# An antibody Fv against a Woesebacteria carrier domain

A threonine in a loop of the target lay where the two antibody chains met, touched by both VH and VL. The target was a carrier domain-containing protein from Candidatus Woesebacteria, and the binder was an antibody Fv.

Target sequence: MDSPDKLNIIKVKKILAEHLGIEPDDIELNDSLTEDLHMKPSDIVDFTVGLSSKGIETDKIDLTSIETLGDLLESLGYDIEY

Starting design: VH: EVQLVQSGPELKKPGASVKVSCKASGYTFTDYIMNWVRQAPGQGLEWMGWIITDTGEPTYADDFKGRFVFSLDTSVSTAYLQISSLKAEDTAVYYCERLDKSGNWGQGTLVTVSS VL: DIQVTQSPSSLSASVGDRVTITCITSTDSKKPFNWYQQKPGKVPKLLISGASKLQPGVPSRFSGSGSGTDFTLTISSLQPEDVATYYCLQTLLYSFTFGQGTKVEIK

Folding the sequences together gives this model.
């Protein structure tokens, strides 16, 4: 079990939930950022700024390959269990 | 079906201006960032920058700060690229591309700048 | 300021040959790489995202690998329909950098 990745995933979900004004448990890894979480491009950009302000390296984020929260977490280098 | 349909080819003289349009259909236009990419004849792809479609805020690559302006008309789901003070080296195909994992590209617009 | 060096600039190979294309980045940090195919007279097509994720509908003979500063695209058995120019792309959040391209031809 990759304990650091699990903690980092929880941290990212909490930051996203705060950004969206919802509970972390309401966010699923397979949720589409755009279609399920209703994020506009400006919301996605603001979220990445929020990650950076909390010390998460965002240079690895590949906007061309991201559709879901799971995709974003993989882009950050975390191992994802669906 | 996602489609990006660009305006037709342009032939211009140095010093003129051009405005390329990119009309989107098959999705909610303001849900996705729009990229612009240039390809000079026989050359590689060159990222020009993007525009955030829900706010209209552009970001330009360093080589494209100045004469290149991105804009939108969200009422007709259209992104625009305007190039002022055209130079011969602006001769290229200009692509719009929706920023996503599926790779939706416009067909390209050839702009030719020739005396 | 990212510099991406793609090699070779062109290659000519026989049907069935293994082809390897390399991109090297100047950045100190590891960045994801995407690979695009542009067939003659066509718009670019995304083949591989995140250095190694094959896009749906892309033949399994295409693969990507690498991390850090060195990334490769491999075609395990070159086919006539693979005649194209291939580009890598490295992204920062506000800055995308294409490699200069590799033109692949059949002997």
């Amino acid at each position: 079990m990759d304990s650091p990745d699990k903690l980092n995933i929880i941290k990212v979900k909490k930051i996203l939930a705060e950004h969206l004004g919802i509970e972390p448990d309401d966010i699923e890894l397979n949720d589409s950022l755009t279609e399920d979480l209703h994020m506009k491009p400006s919301d996605i950009v603001d979220f990445t700024v929020g990650l950076s302000s909390k010390g998460i390296e965002t240079d690895k984020i590949d906007l061309t390959s991201i559709e879901t929260l799971g995709d974003l977490l993989e882009s950050l280098g975390y191992d994802i269990e669906y | 079906e996602v489609q990006l349909v660009q305006s037709g080819p342009e032939l211009k003289k140095p010093g003129a201006s051009v405005k390329v349009s990119c009309k989107a259909s098959g999705y909610t236009f303001t849900d996705y960032i729009m990229n612009w990419v240039r390809q000079a004849p026989g050359q590689g792809l060159e990222w020009m920058g993007w525009i955030i479609t829900d706010t209209g805020e552009p970001t330009y690559a360093d080589d494209f700060k100045g004469r290149f302006v991105f804009s939108l008309d969200t009422s007709v789901s259209t992104a625009y690229l305007q190039i002022s003070s055209l130079k011969a080296e602006d001769t290229a195909v200009y692509y719009c591309e929706r920023l996503d994992k599926s790779g939706n590209w416009g067909q390209g617009t050839l702009v030719t700048v020739s005396s | 300021d990212i510099q991406v060096t793609q090699s070779p600039s062109s290659l000519s190979a026989s049907v069935g040959d293994r082809v390897t294309i390399t991109c090297i980045t100047s950045t100190d940090s590891k960045k994801p790489f995407n690979w695009y195919q542009q067939k003659p007279g066509k718009v670019p097509k995304l083949l591989i995202s995140g250095a190694s994720k094959l896009q749906p509908g892309v033949p399994s003979r295409f693969s990507g690998s690498g991390s850090g500063t060195d990334f490769t695209l491999t075609i395990s058995s070159l086919q006539p329909e693979d005649v194209a120019t291939y580009y890598c792309l490295q992204t920062l959040l506000y800055s995308f950098t294409f490699g200069q391209g590799t033109k692949v031809e059949i002997k």

All structures and binding changes here came from a computational model, and none was measured. Numbering runs sequentially along each chain, without an antibody numbering scheme. Binder residues carry a VH or VL label, and unlabelled residues belong to the target.

At the start, both chains contacted that threonine, Thr64, and its neighbour Leu63. VH also reached Lys40 and the helical residues Pro41 and Ser42, while VL lay along Asp59 and Asp62. Each mutant was made from, and compared with, the best design so far, called the working design.

## Thr64 and the Lys40 to Ser42 patch

With VL Asn34Asp applied, binding was predicted to weaken. VL Asn34, in CDR-L1, had formed a hydrogen bond with Thr64. The mutant gave no reliable pose, so its contacts could not be read. Aspartate has nearly the shape of asparagine, but it lacks the amide donor and adds a negative charge, which may have been unwelcome near Asp62.

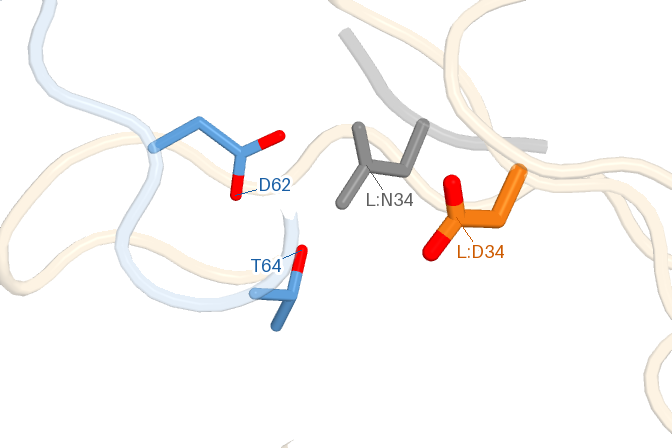
VL Asn34Asp beside Asp62 and Thr64, with the old side chain in gray, the new one in orange and target residues in blue. Throughout, dashed lines are the polar contacts of just the one model drawn; only those that persist from model to model count as bonds in the text.

As for VH Asp31Gln, the modelled mutant bound about as well as the working design. VH Asp31, in CDR-H1, had rested against Thr34 and formed a salt bridge with Lys40, whereas the glutamine only grazed Thr34 and Pro41. The salt bridge apparently contributed little, as is common for ion pairs exposed to water. The substitution was not kept.

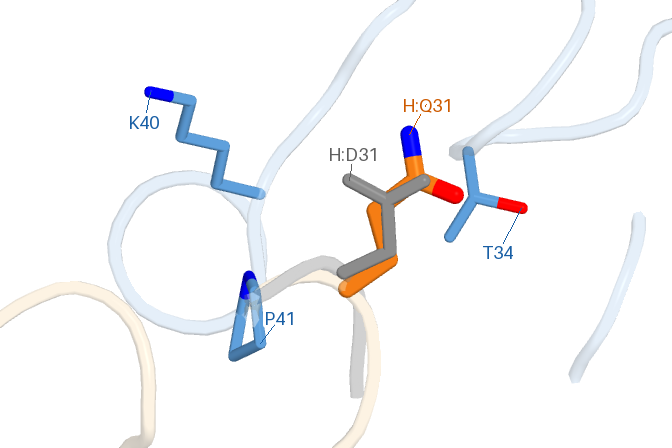
VH Asp31Gln with Thr34, Lys40 and Pro41.

The VH Asp54Ser mutant was assessed next, and its computed binding was weaker. In CDR-H2, VH Asp54 had packed against Lys40, Pro41 and Ser42, with hydrogen bonds to both the side chain and the backbone of Ser42. No dependable pose emerged for the mutant. A carboxylate suits the exposed backbone NH groups near the start of a helix, and a short, neutral serine was probably a poor replacement.

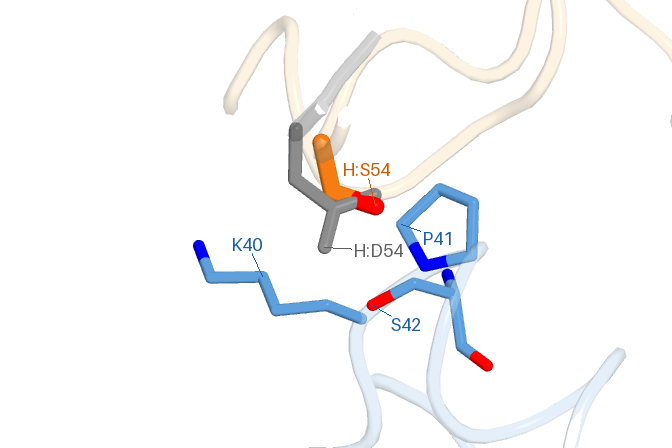
VH Asp54Ser laid onto the earlier design's pose, with Lys40, Pro41 and Ser42.

## Around Pro41, Leu63 and Ile66

In a word, the prediction for VH Asp100Leu was better. VH Asp100, in CDR-H3, had hardly reached Thr64. The leucine packed against Pro41, Ile44, Leu63 and Ile66, and its backbone formed a hydrogen bond with that of Leu63. These nonpolar residues plausibly offered shelter to a leucine that they could not offer to a charge.

The neighbours adjusted too. VH Tyr32 gained hydrogen bonds to Thr34 and Glu35, VH Leu99 left Leu63, and VH Lys101 lost its backbone bond to Thr64 and its packing on Ser65. This mutant became the working design.

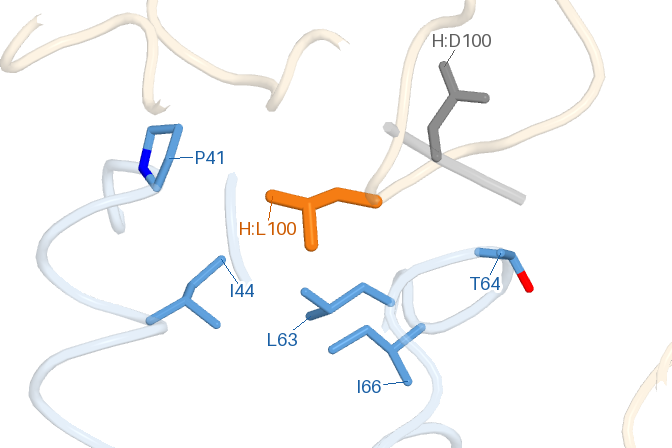
VH Asp100Leu among Pro41, Ile44, Leu63, Thr64 and Ile66.

Introduced into that design, VH Asp54Leu lowered the predicted affinity. The aspartate's packing and its hydrogen bonds to Ser42 gave way to faint contact with Ser42 and Asp43, and the pose shifted. VH Thr30 and VH Asp31 picked up backbone bonds with Ser42, but VH Ile33 came off Pro41 and VH Tyr32 lost its new hydrogen bonds. Leucine is similar in size to aspartate, so the missing polar group was the likely cause.

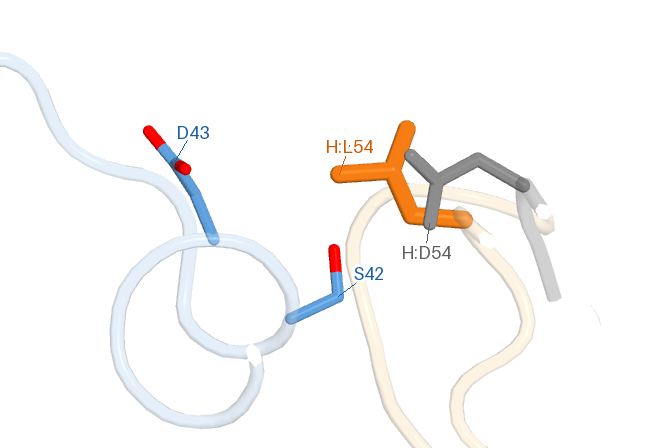
VH Asp54Leu with Ser42 and Asp43, the old binder laid onto the new pose.

For VH Leu99Tyr, the predicted outcome was a large loss of affinity. VH Leu99, in CDR-H3, had packed on Thr64. The tyrosine extended to Leu63 and Ile66 as well and formed a hydrogen bond to the Ile66 backbone. However, VH Leu100 lost its packing on Ile44 and Ile66 and its backbone bond with Leu63. The ring seemed to make its contacts by displacing a more useful neighbour.

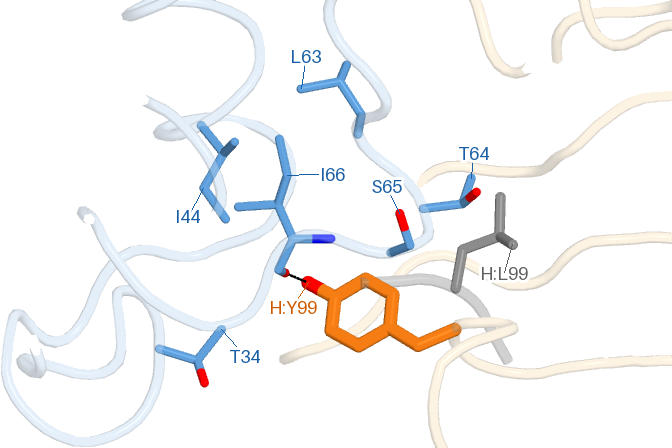
VH Leu99Tyr with Thr34, Ile44 and the stretch from Leu63 to Ile66.

## CDR-L1 and the Lys60 loop

When VL Pro32Ser was applied, the model indicated stronger binding. The proline in CDR-L1 had only brushed Lys60, while the serine formed a hydrogen bond to its backbone. VL Asp28 gained a backbone hydrogen bond to Lys60, VL Lys30 packed on the same residue, and VL Thr91 packed on Thr64, although VL Asn34 lost a hydrogen bond to Asp62. Serine supplies a donor that proline lacks, and it may also have freed the loop to settle against the target. The substitution was carried forward.

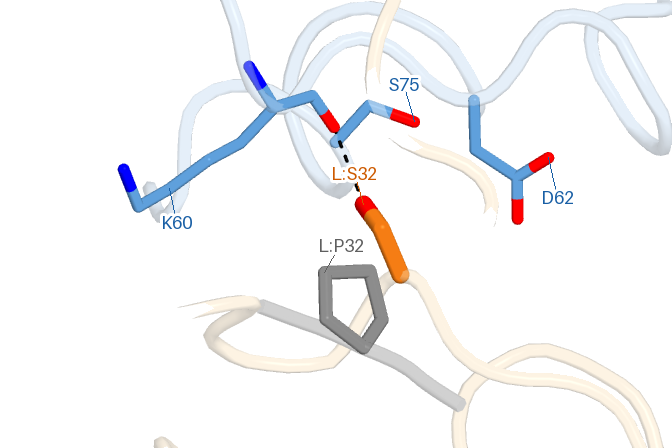
VL Pro32Ser with Lys60, Asp62 and Ser75.

With VL Ser32Asn, the mutant was expected to bind more loosely. The asparagine kept the bond to the Lys60 backbone, added hydrogen bonds to Ser75, and packed on Asp62 and Ser75. Elsewhere, VH Leu100 gained contact with Pro41 and VL Leu93 lost contact with Thr58. These contacts did not readily explain the decline, though the larger side chain may have fitted less comfortably.

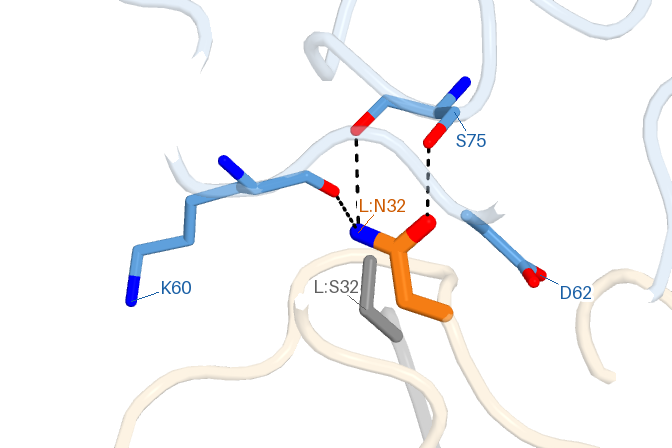
VL Ser32Asn with Lys60, Asp62 and Ser75.

## The VH loops facing Lys40 and Ser42

Binding was then computed for VH Asp31Lys, and it was much weaker than in the working design. The salt bridge to Lys40 was exchanged for one to Glu35. VH Leu100 gained packing on Pro41, VL Ser32 packed on Asp62 and VL Lys53 paired with Asp71, while VL Leu93 left Thr58. Since glutamine had been tolerated here, losing the original salt bridge was unlikely to be the whole reason. A positive charge close to Lys40 was the more plausible problem.

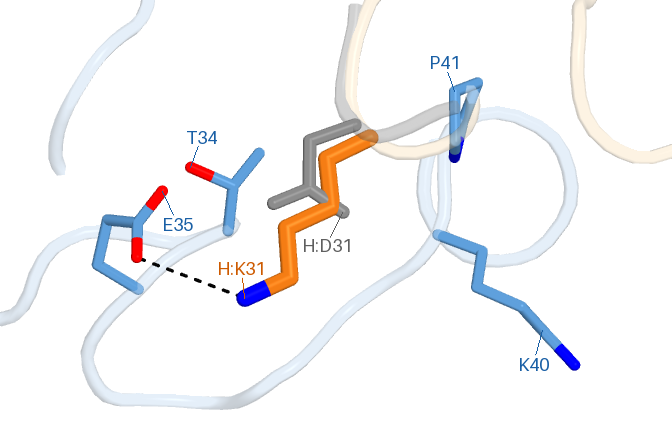
VH Asp31Lys with Thr34, Glu35, Lys40 and Pro41.

VH Asp54Ser, tried again on the current working design, could be summed up as far worse in predicted binding. The serine made only glancing contact with Ser42, without the aspartate's hydrogen bonds or packing, and the pose moved. VH Asp31 gained contacts with Lys40 and the Ser42 backbone, and VH Tyr32 met Pro41. Meanwhile VH Ile33 lost Pro41, and VH Ile52 lost both Pro41 and Ser42. As with leucine, the shift suggested that the aspartate held this side of VH in register.

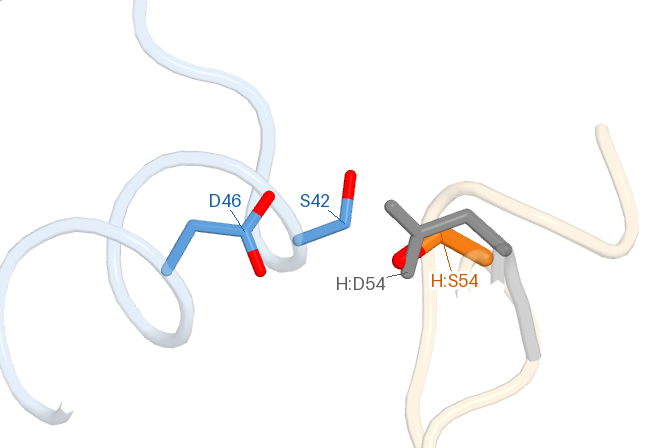
VH Asp54Ser with Ser42 and Asp46, the old binder laid onto the new pose.

## Lys60, Glu74 and the Leu63 to Ile66 stretch

Introduced together, VL Asp28Lys/Lys53Ser severely compromised the predicted affinity. VL Asp28 had packed on Lys60 and formed a backbone hydrogen bond to it, and VL Lys53, in CDR-L2, had formed a salt bridge with Glu74. The model could not place the mutant with confidence. Repulsion from Lys60 and loss of the Glu74 pairing were both reasonable explanations, but neither substitution was tested alone.

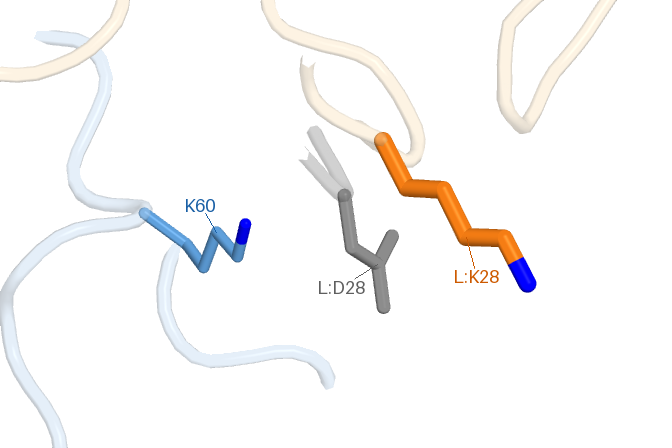
VL Asp28Lys beside Lys60.

The prediction for VH Leu100Arg was a steep drop in affinity. In the working design, the leucine packed on Leu63 and shared backbone hydrogen bonds with Leu63 and Ile66. The arginine packed on Leu63 and Thr64 and bonded to Thr34 and the Ile66 backbone, but the backbone pairing with Leu63 was gone. VH Ser102 lost its hold on Thr64 and VL Leu93 left Thr58. New contacts from VH Asp31, VL Ser32 and VL Lys53 did not compensate. With both aspartate and arginine ranking below leucine, this nonpolar spot appeared to disfavor either charge.

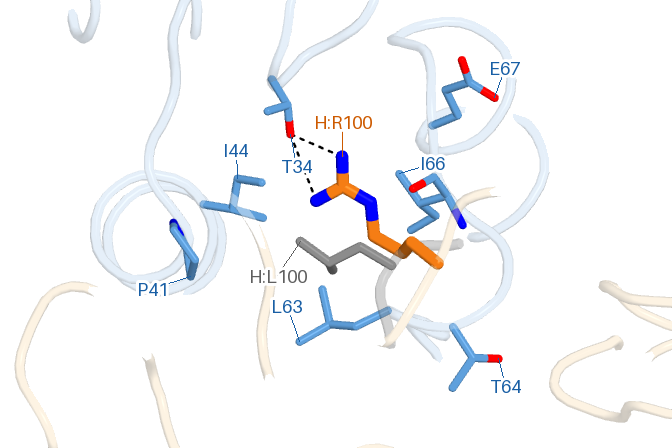
VH Leu100Arg with Thr34, Pro41, Ile44, Leu63, Thr64, Ile66 and Glu67.

## Val45, Lys60 and the Thr64 region

With VH Ile52Leu/VL Ser29Gly applied, binding was expected to strengthen. In CDR-H2, the leucine kept the isoleucine's packing on Pro41 and Ser42 and also reached Val45. In CDR-L1, the glycine only skimmed Lys60, as the serine had. Leucine branches farther from the backbone, which may have extended its reach, and glycine may have eased the loop's conformation. The gain could not be assigned to either alone, and both entered the working design.

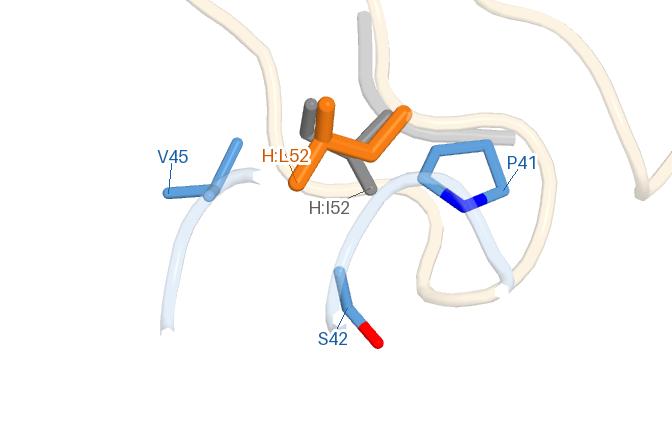
VH Ile52Leu against Pro41, Ser42 and Val45.

As for VL Ser49Thr/Leu92Phe, modelled binding was much like that of the working design. At the framework position, threonine packed on Ser65, which serine had scarcely touched. In CDR-L3, phenylalanine packed on Lys60 just as leucine had. VH Leu100 lost its packing on Ile66. The extra bulk brought no net benefit, though opposing effects could have cancelled, and the pair was not kept.

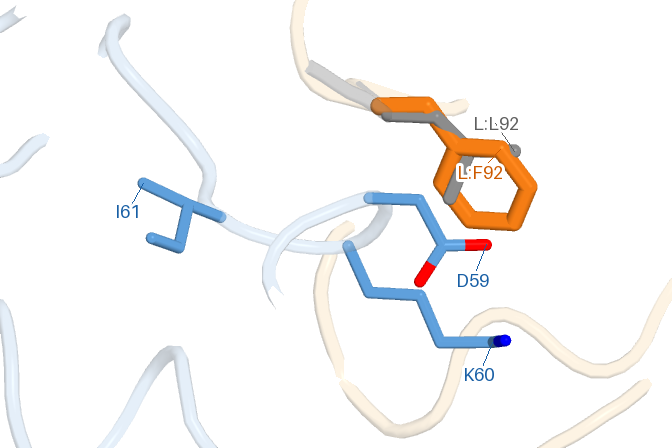
VL Leu92Phe with Asp59, Lys60 and Ile61.

The VH Leu99Ile mutant was predicted to bind about as strongly as the working design. Isoleucine packed on Thr64 as leucine had, with no changes elsewhere. Set beside the tyrosine result, this suggested room for an aliphatic side chain of this size with either branching pattern. VH Leu99 stayed.

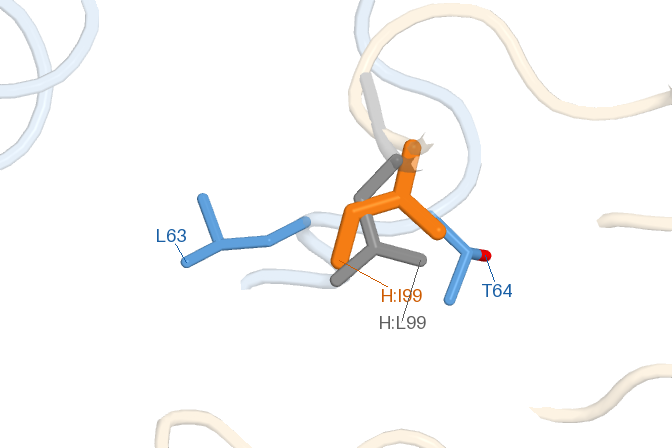
VH Leu99Ile with Leu63 and Thr64.

## The CDR-L1 and CDR-H1 edges

The one-word forecast for VL Gly29Glu was worse. Like glycine, the glutamate made only marginal contact with Lys60, and no salt bridge formed. VL Lys30 lost its packing on Lys60, and VL Thr91 lost its packing on Thr64. The position seemed to matter through the way the loop sat, more than through any direct contact.

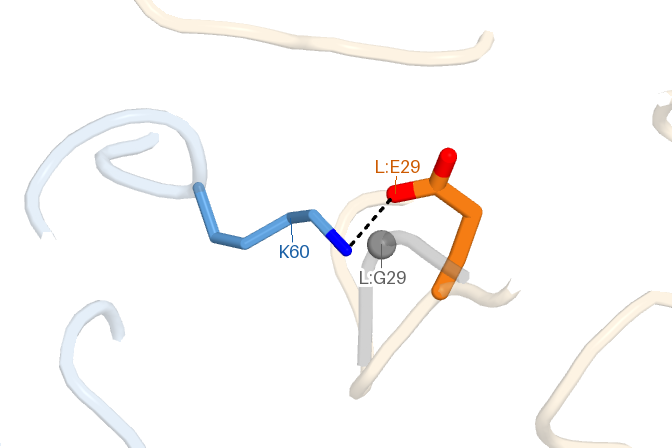
VL Gly29Glu near Lys60.

Introducing VL Asp28Trp/Gly29Trp sharply reduced the computed affinity. VL Trp28 barely met Lys60 and lacked the aspartate's backbone hydrogen bond, while VL Trp29 packed on Lys60 where glycine had only grazed it. VL Lys30 lost Lys60, VL Leu93 lost Thr58, and VH Leu100 lost its backbone bond with Ile66, although VH Tyr32 gained a hydrogen bond to Glu35. The bulky rings probably disturbed the loop's fit, but their separate effects were unknown.

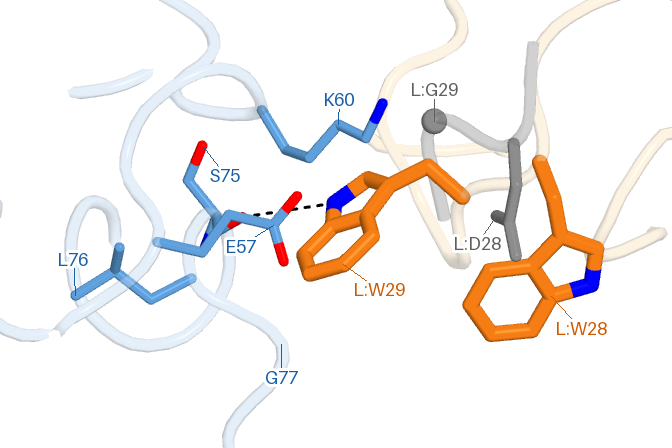
VL Asp28Trp/Gly29Trp with Glu57, Lys60, Ser75, Leu76 and Gly77.

For VH Asp31Met, the predicted outcome was essentially no change in affinity. Methionine replaced the salt bridge to Lys40 with packing on Thr34, His38 and Lys40. VH Tyr32 gained a hydrogen bond to Glu35, while VH Leu100 and VH Ser102 lost backbone bonds with Ile66 and Thr64, respectively. As with glutamine, an uncharged side chain appeared acceptable here without offering an advantage, and VH Asp31 remained.

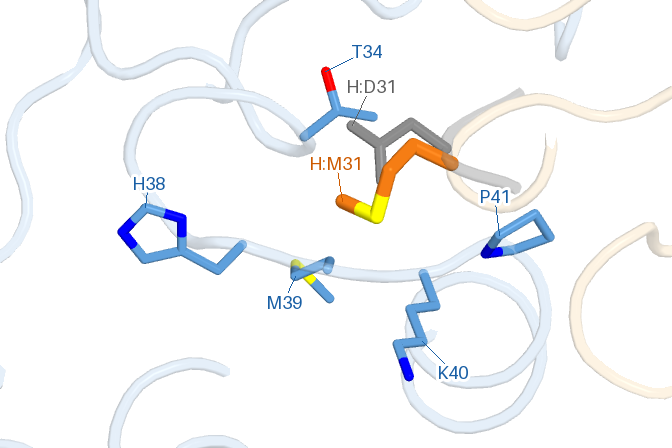
VH Asp31Met with Thr34, His38, Met39, Lys40 and Pro41.

## What the target wants from a binder

The best design carried VH Ile52Leu/Asp100Leu and VL Ser29Gly/Pro32Ser. It was predicted to bind far better than the starting design, with a confidently modelled interface.

Final design: VH: EVQLVQSGPELKKPGASVKVSCKASGYTFTDYIMNWVRQAPGQGLEWMGWILTDTGEPTYADDFKGRFVFSLDTSVSTAYLQISSLKAEDTAVYYCERLLKSGNWGQGTLVTVSS VL: DIQVTQSPSSLSASVGDRVTITCITSTDGKKSFNWYQQKPGKVPKLLISGASKLQPGVPSRFSGSGSGTDFTLTISSLQPEDVATYYCLQTLLYSFTFGQGTKVEIK

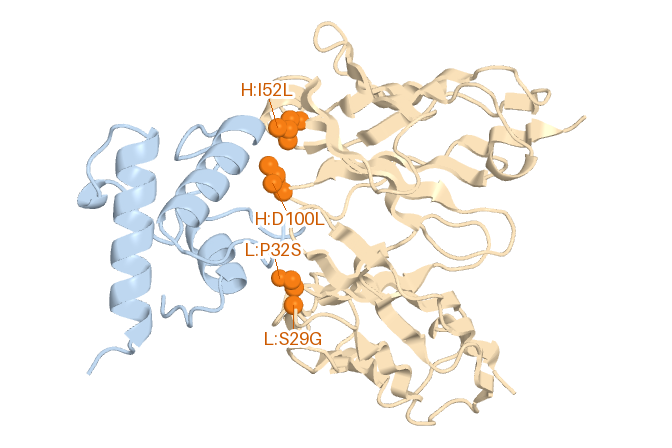
The whole final complex, with the target in pale blue, the binder in pale orange and side chains that differ from the start as orange spheres.

The predictions favored a nonpolar centre with well-placed polar contacts around it. At VH position 100 they favored leucine, packed against Ile44, Leu63 and Ile66 and paired with the target's backbone. Beside it, VH position 99 accepted leucine or isoleucine on Thr64. On the helix, they favored aspartate at VH position 54 for its hydrogen bonds to Ser42. Leucine at VH position 52 covered Pro41, Ser42 and Val45, though its benefit was seen only together with VL Gly29.

Along the loop from Lys60 to Thr64, the predictions favored small residues in CDR-L1: serine at VL position 32 to bond with the Lys60 backbone, and glycine at VL position 29. They also favored keeping VL Asn34, the hydrogen-bond partner of Thr64. VL Asp28 and VL Lys53 seemed worth retaining, although each was changed only as part of a pair. VH position 31 accepted aspartate, glutamine or methionine.

The predictions disfavored a charge at VH position 100, tyrosine at VH position 99, lysine at VH position 31, and serine or leucine at VH position 54. In CDR-L1, they disfavored added acids at VL positions 29 and 34, asparagine at VL position 32, and paired tryptophans near Lys60. Several mutants gained contacts at the substituted residue and still fell in predicted binding, so a new contact was best judged alongside what its neighbours gave up.